# Substitutions in a minibinder against a siderophore-binding protein

The target was a siderophore ABC transporter substrate-binding protein from Gammaproteobacteria.

Target sequence: MIMQTMIRIGLATTLLLTSSIVMANAENTKEATLPNNPKSVASFDLGVVDTLDQLRVPVAALPKQALPNYLKKYKSSNYVDIGGLKSPDIEKLNQLHPNLIVISGRQQAQYDEFANIAPTVNLSVDPKEYEHSFKNNMVMLGKLFNKLPEMSTELAVIDKKAQDIQKKVKGSPANTLITVHYKGRLMAGDQTSYAGLINGWLGFKGVDLSEIRKKNSNTPRLVLESKEIAALNPDILFVIDRGEAIGEGKLDTNKIEDQYIKQTNAYKNNKIIYLTPDLWYLSGNGLQSVALQMDEVTQVLKK

Starting binder sequence: MSKEFEKLEVELEFLKFSIIDGEMSPSESIEQLKILLKKIKKIPDPKEKKKLMKIFKKVFKLFEKRN

In silico complex, binder last:
């Protein structure tokens, strides 16, 4: 059993290298190979949906099962449901015959299936270069839909908001810990797009996790015990609850605020911020979501 | 039962949903899988190790399906 598992891991590594080459080629698809001003757009990326909404560009189809509340207008029967984020409805896409399919990293393994139906683009962001990759995606959308002047105006609004936040954060000694919560456990969000926005773009100082990460084999996704969080003693704690975002019920904050979390500066100063789960976990990286996310993180600056 | 078992169980659960929700690159997912396999192999209790290996196989199969 372990031998077969190790053989499959080795085989998966080989397939991943091949898939990465294919995915890199797909992600390098130039705008020149995409339709000009496509009339029928299917998007699995909800940030793209909210961006096209802001630009008054029609969206024909989206994953209705994963809609955050700020996009609830798209629940209407006027829009085609193309399935779940992890379970695309290929038959519905074939019936729709869209002019463009937009995906994120979640659907990248199925790129060839989508590309057989219509021109397909992946608009992922880079957590390490969040602002740059976000703006490049927004400019690409502006060009693609002949909305570049409107996009430039929208990006100026986002930039102004970001600059105002940066000024308030500048010089603050406060350390921030970003976490994803699920079933009473907290995963560090320092290597996610959340940190790309909060730390990378907005300038919030991040808690140093290097020593804990070294003790955990430099794992990409670090699960933190509340005792470790107490020792780190963040001044600000952001919590993104996966459970509520995926429909498993409202978070009971008492499950997070245990005896150790109560020792933190974040707890003592009312700086444990429970971010809107569907906004942060299901969406992001669009004109509306980024602005809303910026509004939420600035709550910590008002006291 | 052991603290190390519970921690690895949680790490496997976070990896599982990160793969399902598309939150990790394939190279990051493989790196995490390798780390967790090494940690599971070091579990001294054979019952705990066997249970963790069952969970690991399910997560690995899911990763293969998605990638």
């Amino acid at each position: 059993m372990i031998m077969q598992t190790m053989i499959r891991i080795g085989l998966a590594t080989t397939l991943l290298l091949t898939s990465s080459i294919v995915m890199a080629n797909a992600e390098n698809t130039k705008e020149a190979t995409l339709p000009n001003n496509p009339k029928s757009v299917a998007s699995f990326d909800l940030g793209v949906v909210d961006t096209l909404d802001q630009l008054r560009v029609p969206v024909a189809a989206l994953p209705k099962q994963a809609l955050p509340n700020y996009l609830k207008k798209y629940k209407s029967s006027n829009y085609v449901d193309i399935g779940g984020l992890k379970s695309p409805d290929i038959e519905k896409l074939n019936q729709l015959h869209p002019n463009l399919i937009v995906i994120s990293g979640r659907q990248q393994a199925q790129y060839d299936e989508f590309a057989n139906i219509a021109p397909t683009v992946n608009l992922s962001v880079d957590p390490k270069e969040y602002e740059h990759s976000f703006k490049n995606n927004m400019v690409m959308l502006g060009k693609l839909f002949n909305k570049l002047p409107e996009m430039s105006t929208e990006l100026a609004v986002i930039d102004k908001k970001a600059q105002d936040i940066q000024k308030k954060v500048k010089g603050s000694p406060a350390n921030t810990l970003i976490t994803v919560h699920y079933k009473g456990r907290l995963m560090a969000g320092d290597q996610t797009s959340y940190a790309g926005l909060i730390n990378g773009w907005l300038g919030f100082k991040g808690v140093d996790l290097s020593e804990i990460r070294k003790k955990n084999s430099n794992t990409p996704r670090l699960v933190l015990e509340s005792k470790e969080i107490a020792a780190l003693n963040p001044d600000i704690l952001f919590v993104i609850d996966r459970g509520e975002a995926i429909g498993e019920g409202k978070l009971d904050t008492n499950k997070i605020e245990d005896q150790y979390i109560k020792q933190t500066n974040a707890y003592k100063n009312n700086k444990i911020i429970y971010l809107t789960p569907d906004l942060w976990y299901l969406s992001g990286n669009g004109l509306q979501s980024v602005a809303l996310q910026m509004d939420e993180v600035t709550q910590v600056l008002k006291k | 039962m052991s603290k190390e078992f519970e921690k690895l169980e949680v790490e496997l659960e976070f990896l599982k949903f990160s793969i399902i929700d598309g939150e990790m690159s394939p190279s990051e997912s493989i790196e995490q899988l390798k780390i967790l396999l090494k940690k599971i192999k070091k579990i001294p209790d054979p019952k705990e190790k066997k249970k963790l290996m069952k969970i690991f196989k399910k997560v690995f199969k899911l990763f293969e399906k998605r990638n």

Every structure and every effect on binding described here was computed rather than measured.

## Mutant 1

The mutant with S to M at position 18 behaved as an improved binder in the prediction. The serine, in the binder's first helix, had made no steady contact, whereas methionine reached the target's M187, and that hydrophobic pairing probably explained the gain. The pose shifted, shedding some contacts with the target's N-terminal segment. This mutant became the template for further substitutions.

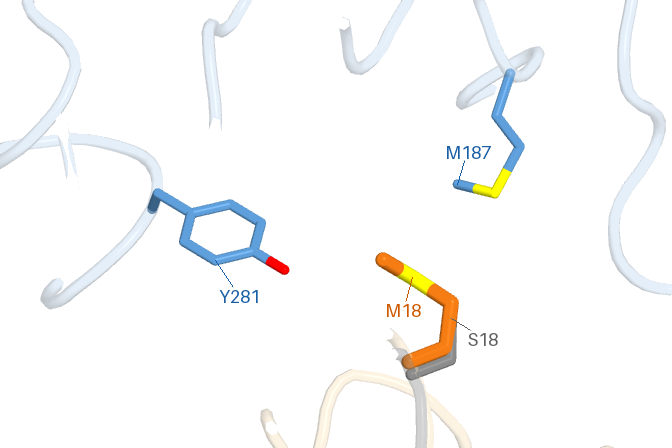
S to M at position 18, with the old side chain gray, the new one orange, and target residues M187 and Y281 blue. Here and below, any dashes link polar atoms that lie close in one sampled model; the discussion ignores those that don't recur across predictions.

## Mutant 2

For F to Y at position 17 with E to Y at position 28, the predicted outcome was a large loss of affinity. In the template, F17 lay against the target's Y182 and R242, while E28, in the second helix, formed a salt bridge with target R221. The mutant could not be placed reliably, so removal of that charge pair was only a possible cause.

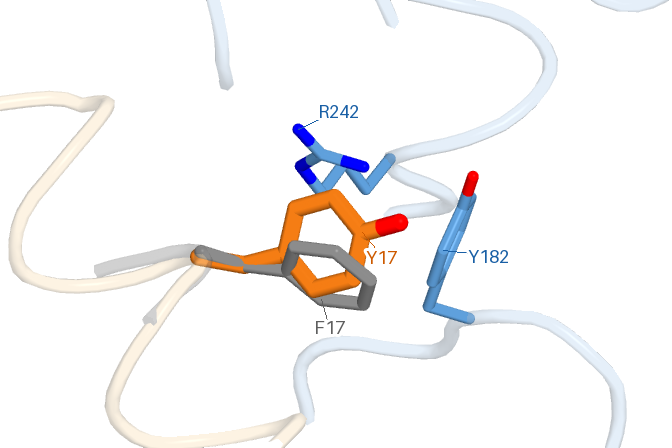
F to Y at position 17, overlaid on the template's pose beside target Y182 and R242.

## Mutant 3

Engineered into the template, K to P at position 3 and F to L at position 17 greatly loosened predicted binding. Leucine kept the contact with target Y182 but lost R242, and the binder shifted, its D21 gaining a salt bridge to target K86. Position 3 had no steady contact either way, though proline may have disturbed the start of the helix.

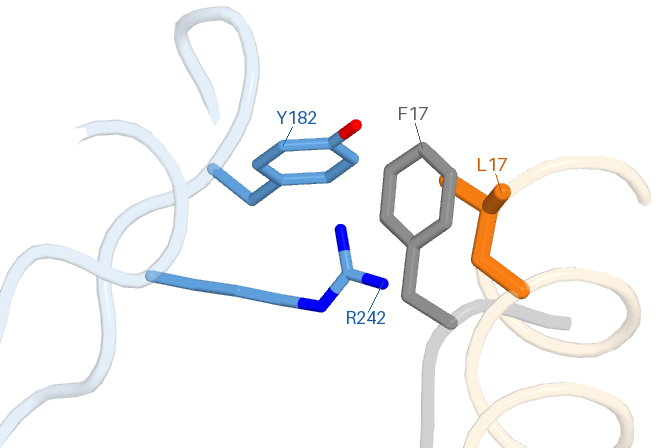
F to L at position 17, with target Y182 and R242.

## Mutant 4

Owing to M to I at position 24 and K to Q at position 39, the modelled complex strengthened, and both were carried forward. Loop residue 24 still rested on the target's R221, and residue 39 still only grazed target N216 and S217. The contacts did not explain the gain or say which substitution produced it.

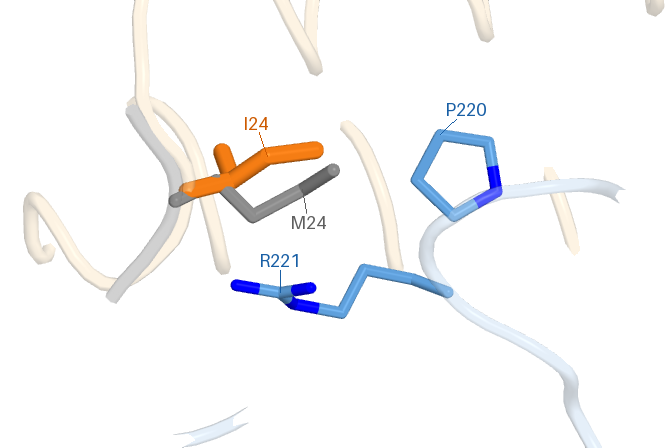
M to I at position 24, with target P220 and R221.

## Mutant 5

The computed binding call for E to N at position 11 was a gain, and the asparagine joined the template. This first-helix glutamate had leaned on the target's V223, which asparagine hardly reached. No contact was added, so the benefit may have come from taking a charge away from a hydrophobic side chain.

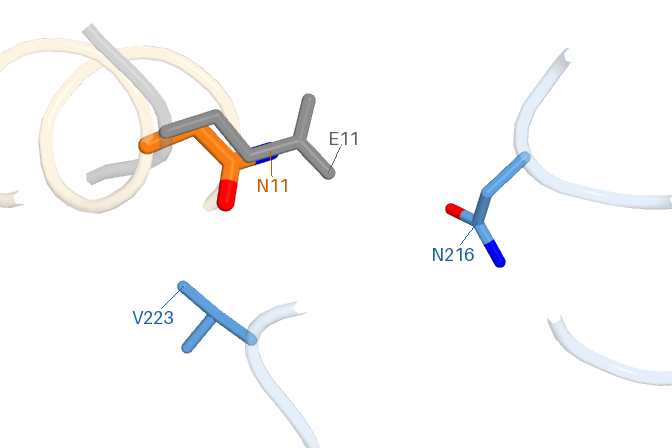
E to N at position 11, with target N216 and V223.

## Mutant 6

With I to W at position 24 and K to Q at position 41, the mutant was modelled as a severely compromised binder. No dependable pose emerged. Binder K41 had made no steady contact, whereas I24 sat against target R221, so the bulky indole in the loop seemed the likelier cause.

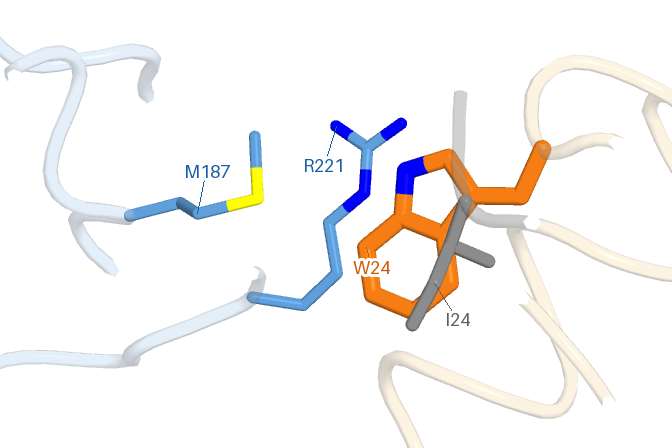
I to W at position 24, with target M187 and R221.

## Mutant 7

For D to Y at position 21 with E to Y at position 31, the prediction was a steep drop in affinity. Binder D21 had formed a salt bridge to target R242, a hydrogen bond to Y281 and a backbone hydrogen bond with R106, while binder E31 simply lay on target P220. The mutant's placement was uncertain, but a large, neutral ring would hardly be expected to reproduce the aspartate's network.

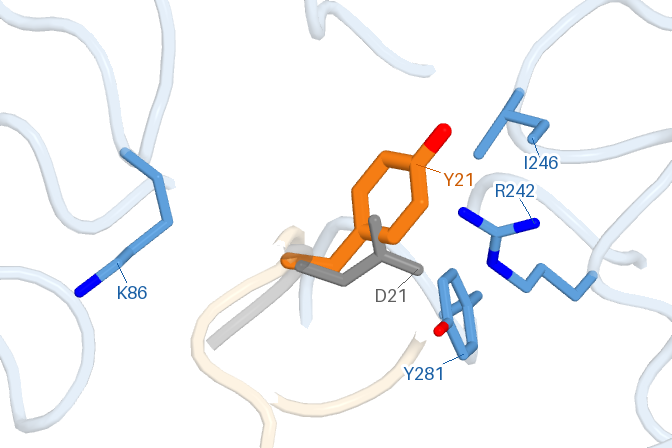
D to Y at position 21, overlaid on the template's pose among target K86, R242, I246 and Y281.

## Mutant 8

Introduced together, F to A at position 17 and E to Q at position 23 tightened predicted binding, and both were kept. The pose shifted, with alanine still touching target Y182 and R242 and binder M18 now reaching target Y281. Loop residue 23 gave up its salt bridge to target R106 and hydrogen bond to Y194, kept its backbone bond with R221, and gained a hydrogen bond to the backbone of Y281. A smaller residue 17 may have let the helix settle closer, but neither substitution was tested alone.

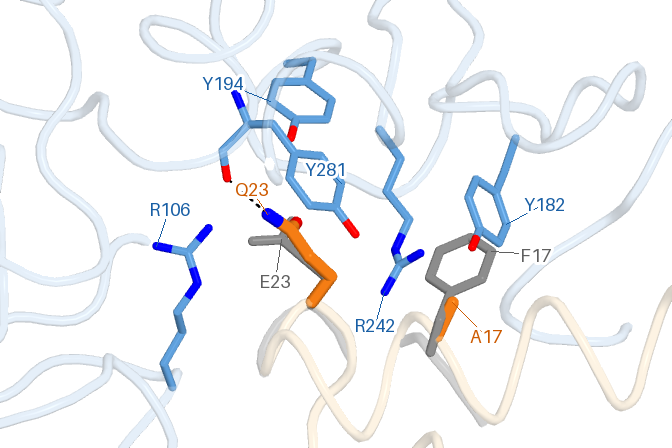
E to Q at position 23 and F to A at position 17, with target R106, Y182, Y194, R242 and Y281.

## Mutant 9

After I to A at position 35, the modelled complex stayed about as stable as before, and the template was retained. Alanine still met the target's S217 and T219, suggesting that this polar loop needed little hydrophobic bulk. Elsewhere, binder Q39 gained a hydrogen bond to the backbone of target N216, while binder E28 came off target P220.

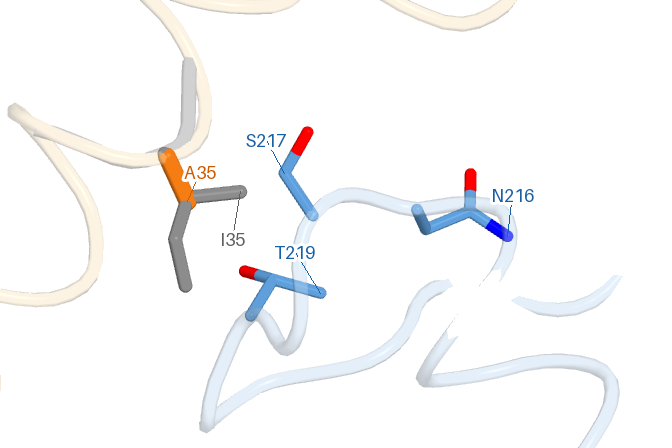
I to A at position 35, with the template overlaid on the new pose near target N216, S217 and T219.

## Mutant 10

The computed call for K to D at position 7 was a large loss of binding. The lysine had hydrogen-bonded to the target's N216, whereas aspartate sat near target E225, where like charges probably repelled. The binder shifted and lost distant contacts too, from its E13 to target K183 and from its Q23 and I24 to target R221.

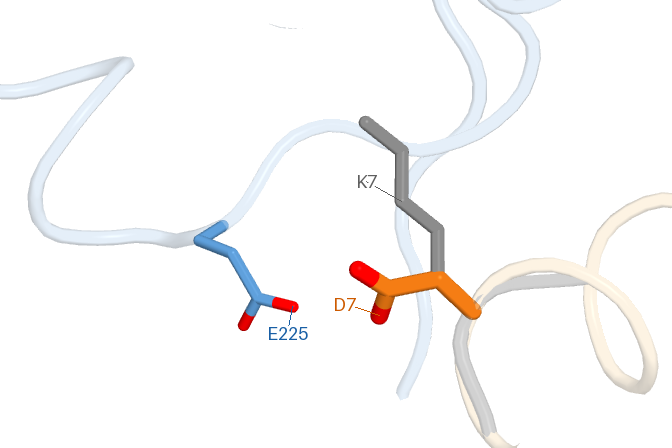
K to D at position 7, with the template overlaid on the new pose near target E225.

## Mutant 11

The mutant with E to Q at position 31 behaved in the prediction much like the template, and was not adopted. Glutamine stayed on target P220 and added a hydrogen bond to the backbone of N218. Such a bond may merely replace one with water.

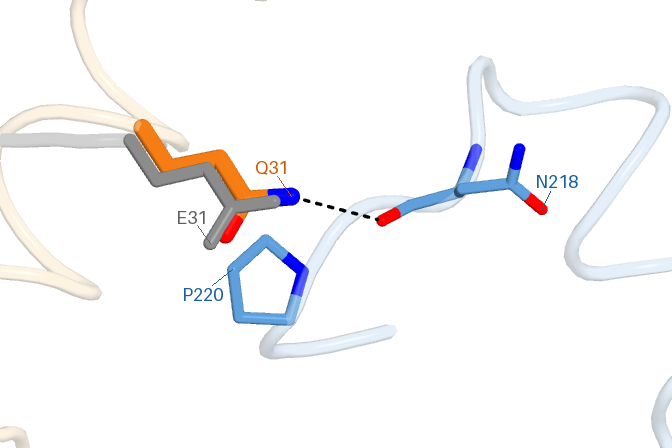
E to Q at position 31, with target N218 and P220.

## Mutant 12

For Q to E at position 32 with N to V at position 67, the predicted outcome was a loss of affinity. Residue 32 traded hydrogen bonds to target T219 and the R221 backbone for a salt bridge with R221, while the terminal valine only brushed target A109. In the shifted pose, binder V10 and N11 gained contacts, but E13 lost target K183 and F14 lost target R185 and V223. That rearrangement may have outweighed the new charge pair.

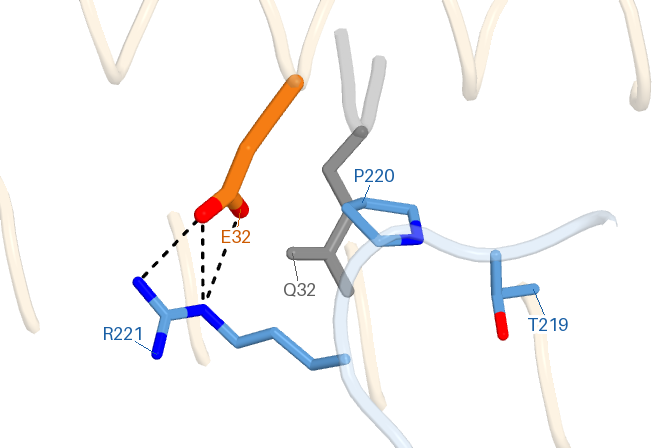
Q to E at position 32, with target T219, P220 and R221.

## Mutant 13

Built into the template, N to D at position 67 roughly preserved predicted binding and was not carried forward. The asparagine had skimmed the target's K86 and A109, and aspartate formed a salt bridge with K86. At a presumably mobile chain end, that pair seemed to be worth little.

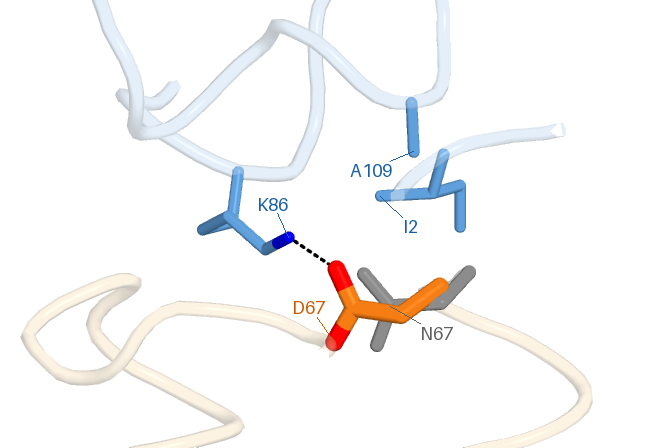
N to D at position 67, with target I2, K86 and A109.

## Mutant 14

Owing to E to W at position 13 and I to Q at position 19, the modelled complex weakened sharply. Tryptophan lay against target Y182 and R185 but gave up the salt bridge to K183, while binder residue 19 remained at the fringe of target K86. The lost charge pair was a plausible cause, although glutamine could also have unsettled the binder's own packing.

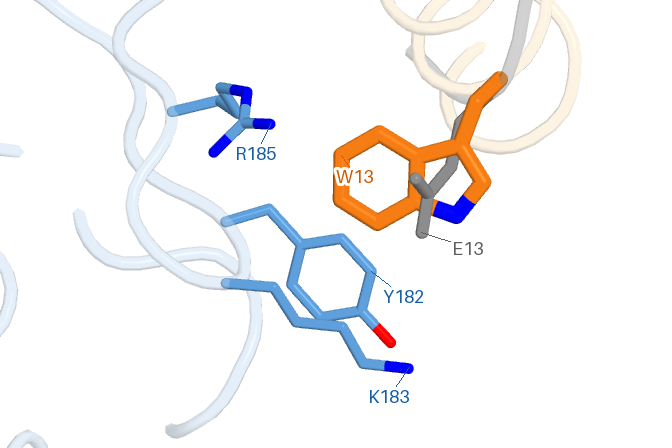
E to W at position 13, with target Y182, K183 and R185.

## Mutant 15

The computed binding call for A to L at position 17 with D to Q at position 21 was a heavy loss, and no trustworthy pose was found. Both template residues had contacted the target's R242. Leucine may have crowded that spot, while glutamine removed the charge that had paired with the arginine.

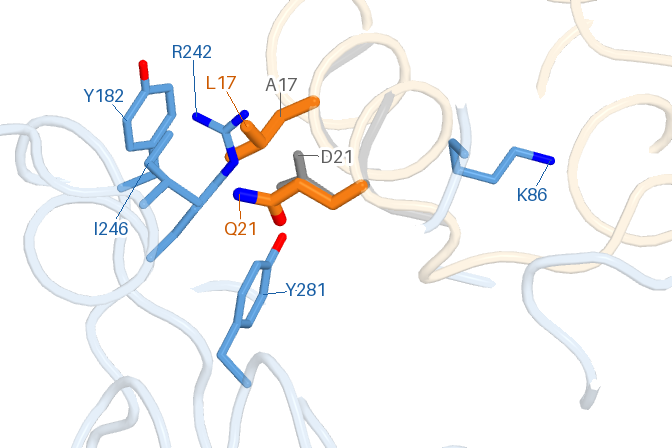
D to Q at position 21 and A to L at position 17, overlaid on the template's pose among target K86, Y182, R242, I246 and Y281.

## Mutant 16

The mutant with Q to S at position 32 was predicted to bind about as well as the template, which was retained. Serine lost the hydrogen bonds to target T219 and R221 and scarcely reached that loop. Binder V10 and N11 gained contacts with target V223, perhaps in compensation.

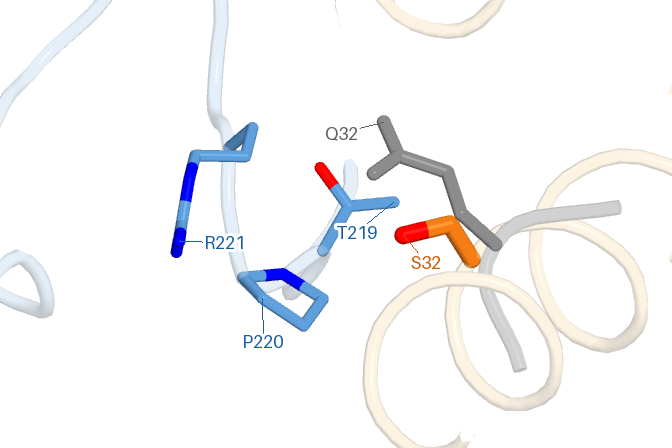
Q to S at position 32, with target T219, P220 and R221.

## Mutant 17

For K to P at position 7, the predicted outcome was a large loss of affinity. Proline lost the hydrogen bond to target N216 and only grazed E225. Lacking an amide hydrogen, it probably also distorted the binder's first helix.

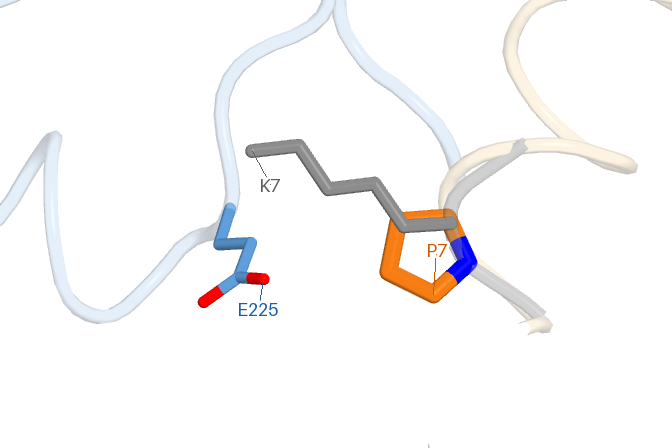
K to P at position 7, with the template overlaid on the new pose near target E225.

## The best design and what the target favored

Mutant 8 was the best design, with a confidently modelled interface and far better predicted binding than the start. It carried the new residues N11, A17, M18, Q23, I24 and Q39.

Final binder sequence: MSKEFEKLEVNLEFLKAMIIDGQISPSESIEQLKILLKQIKKIPDPKEKKKLMKIFKKVFKLFEKRN

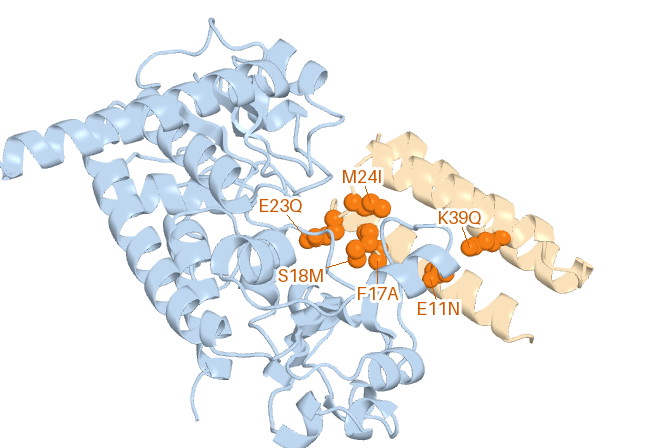
The final complex, with the target pale blue, the binder pale orange, and side chains that differ from the start as orange spheres.

The predictions favored a first helix with a hydrophobic face, formed by V10, F14, A17 and M18, against the target's Y182, R185, M187 and V223. Methionine at 18 helped on its own, as did neutral asparagine at 11, while alanine at 17 helped as part of a pair. Around that face they favored lysine at 7 near target N216 and E225, glutamate at 13 for target K183, and aspartate at 21 for target R242 and Y281, although both acids were only replaced in double mutants.

The binder's Q23, I24 and E28 held target R221 through a backbone hydrogen bond, packing and a salt bridge, respectively. Positions 31, 32 and 35 tolerated the neutral replacements tried, and extra polar contacts at 31 or 67 brought no clear gain. The predictions argued against aspartate or proline at 7 and, less certainly because the substitutions came in pairs, against leucine or tyrosine at 17, tryptophan at 24, glutamate at 32, and removing the acids at 13, 21 or 28.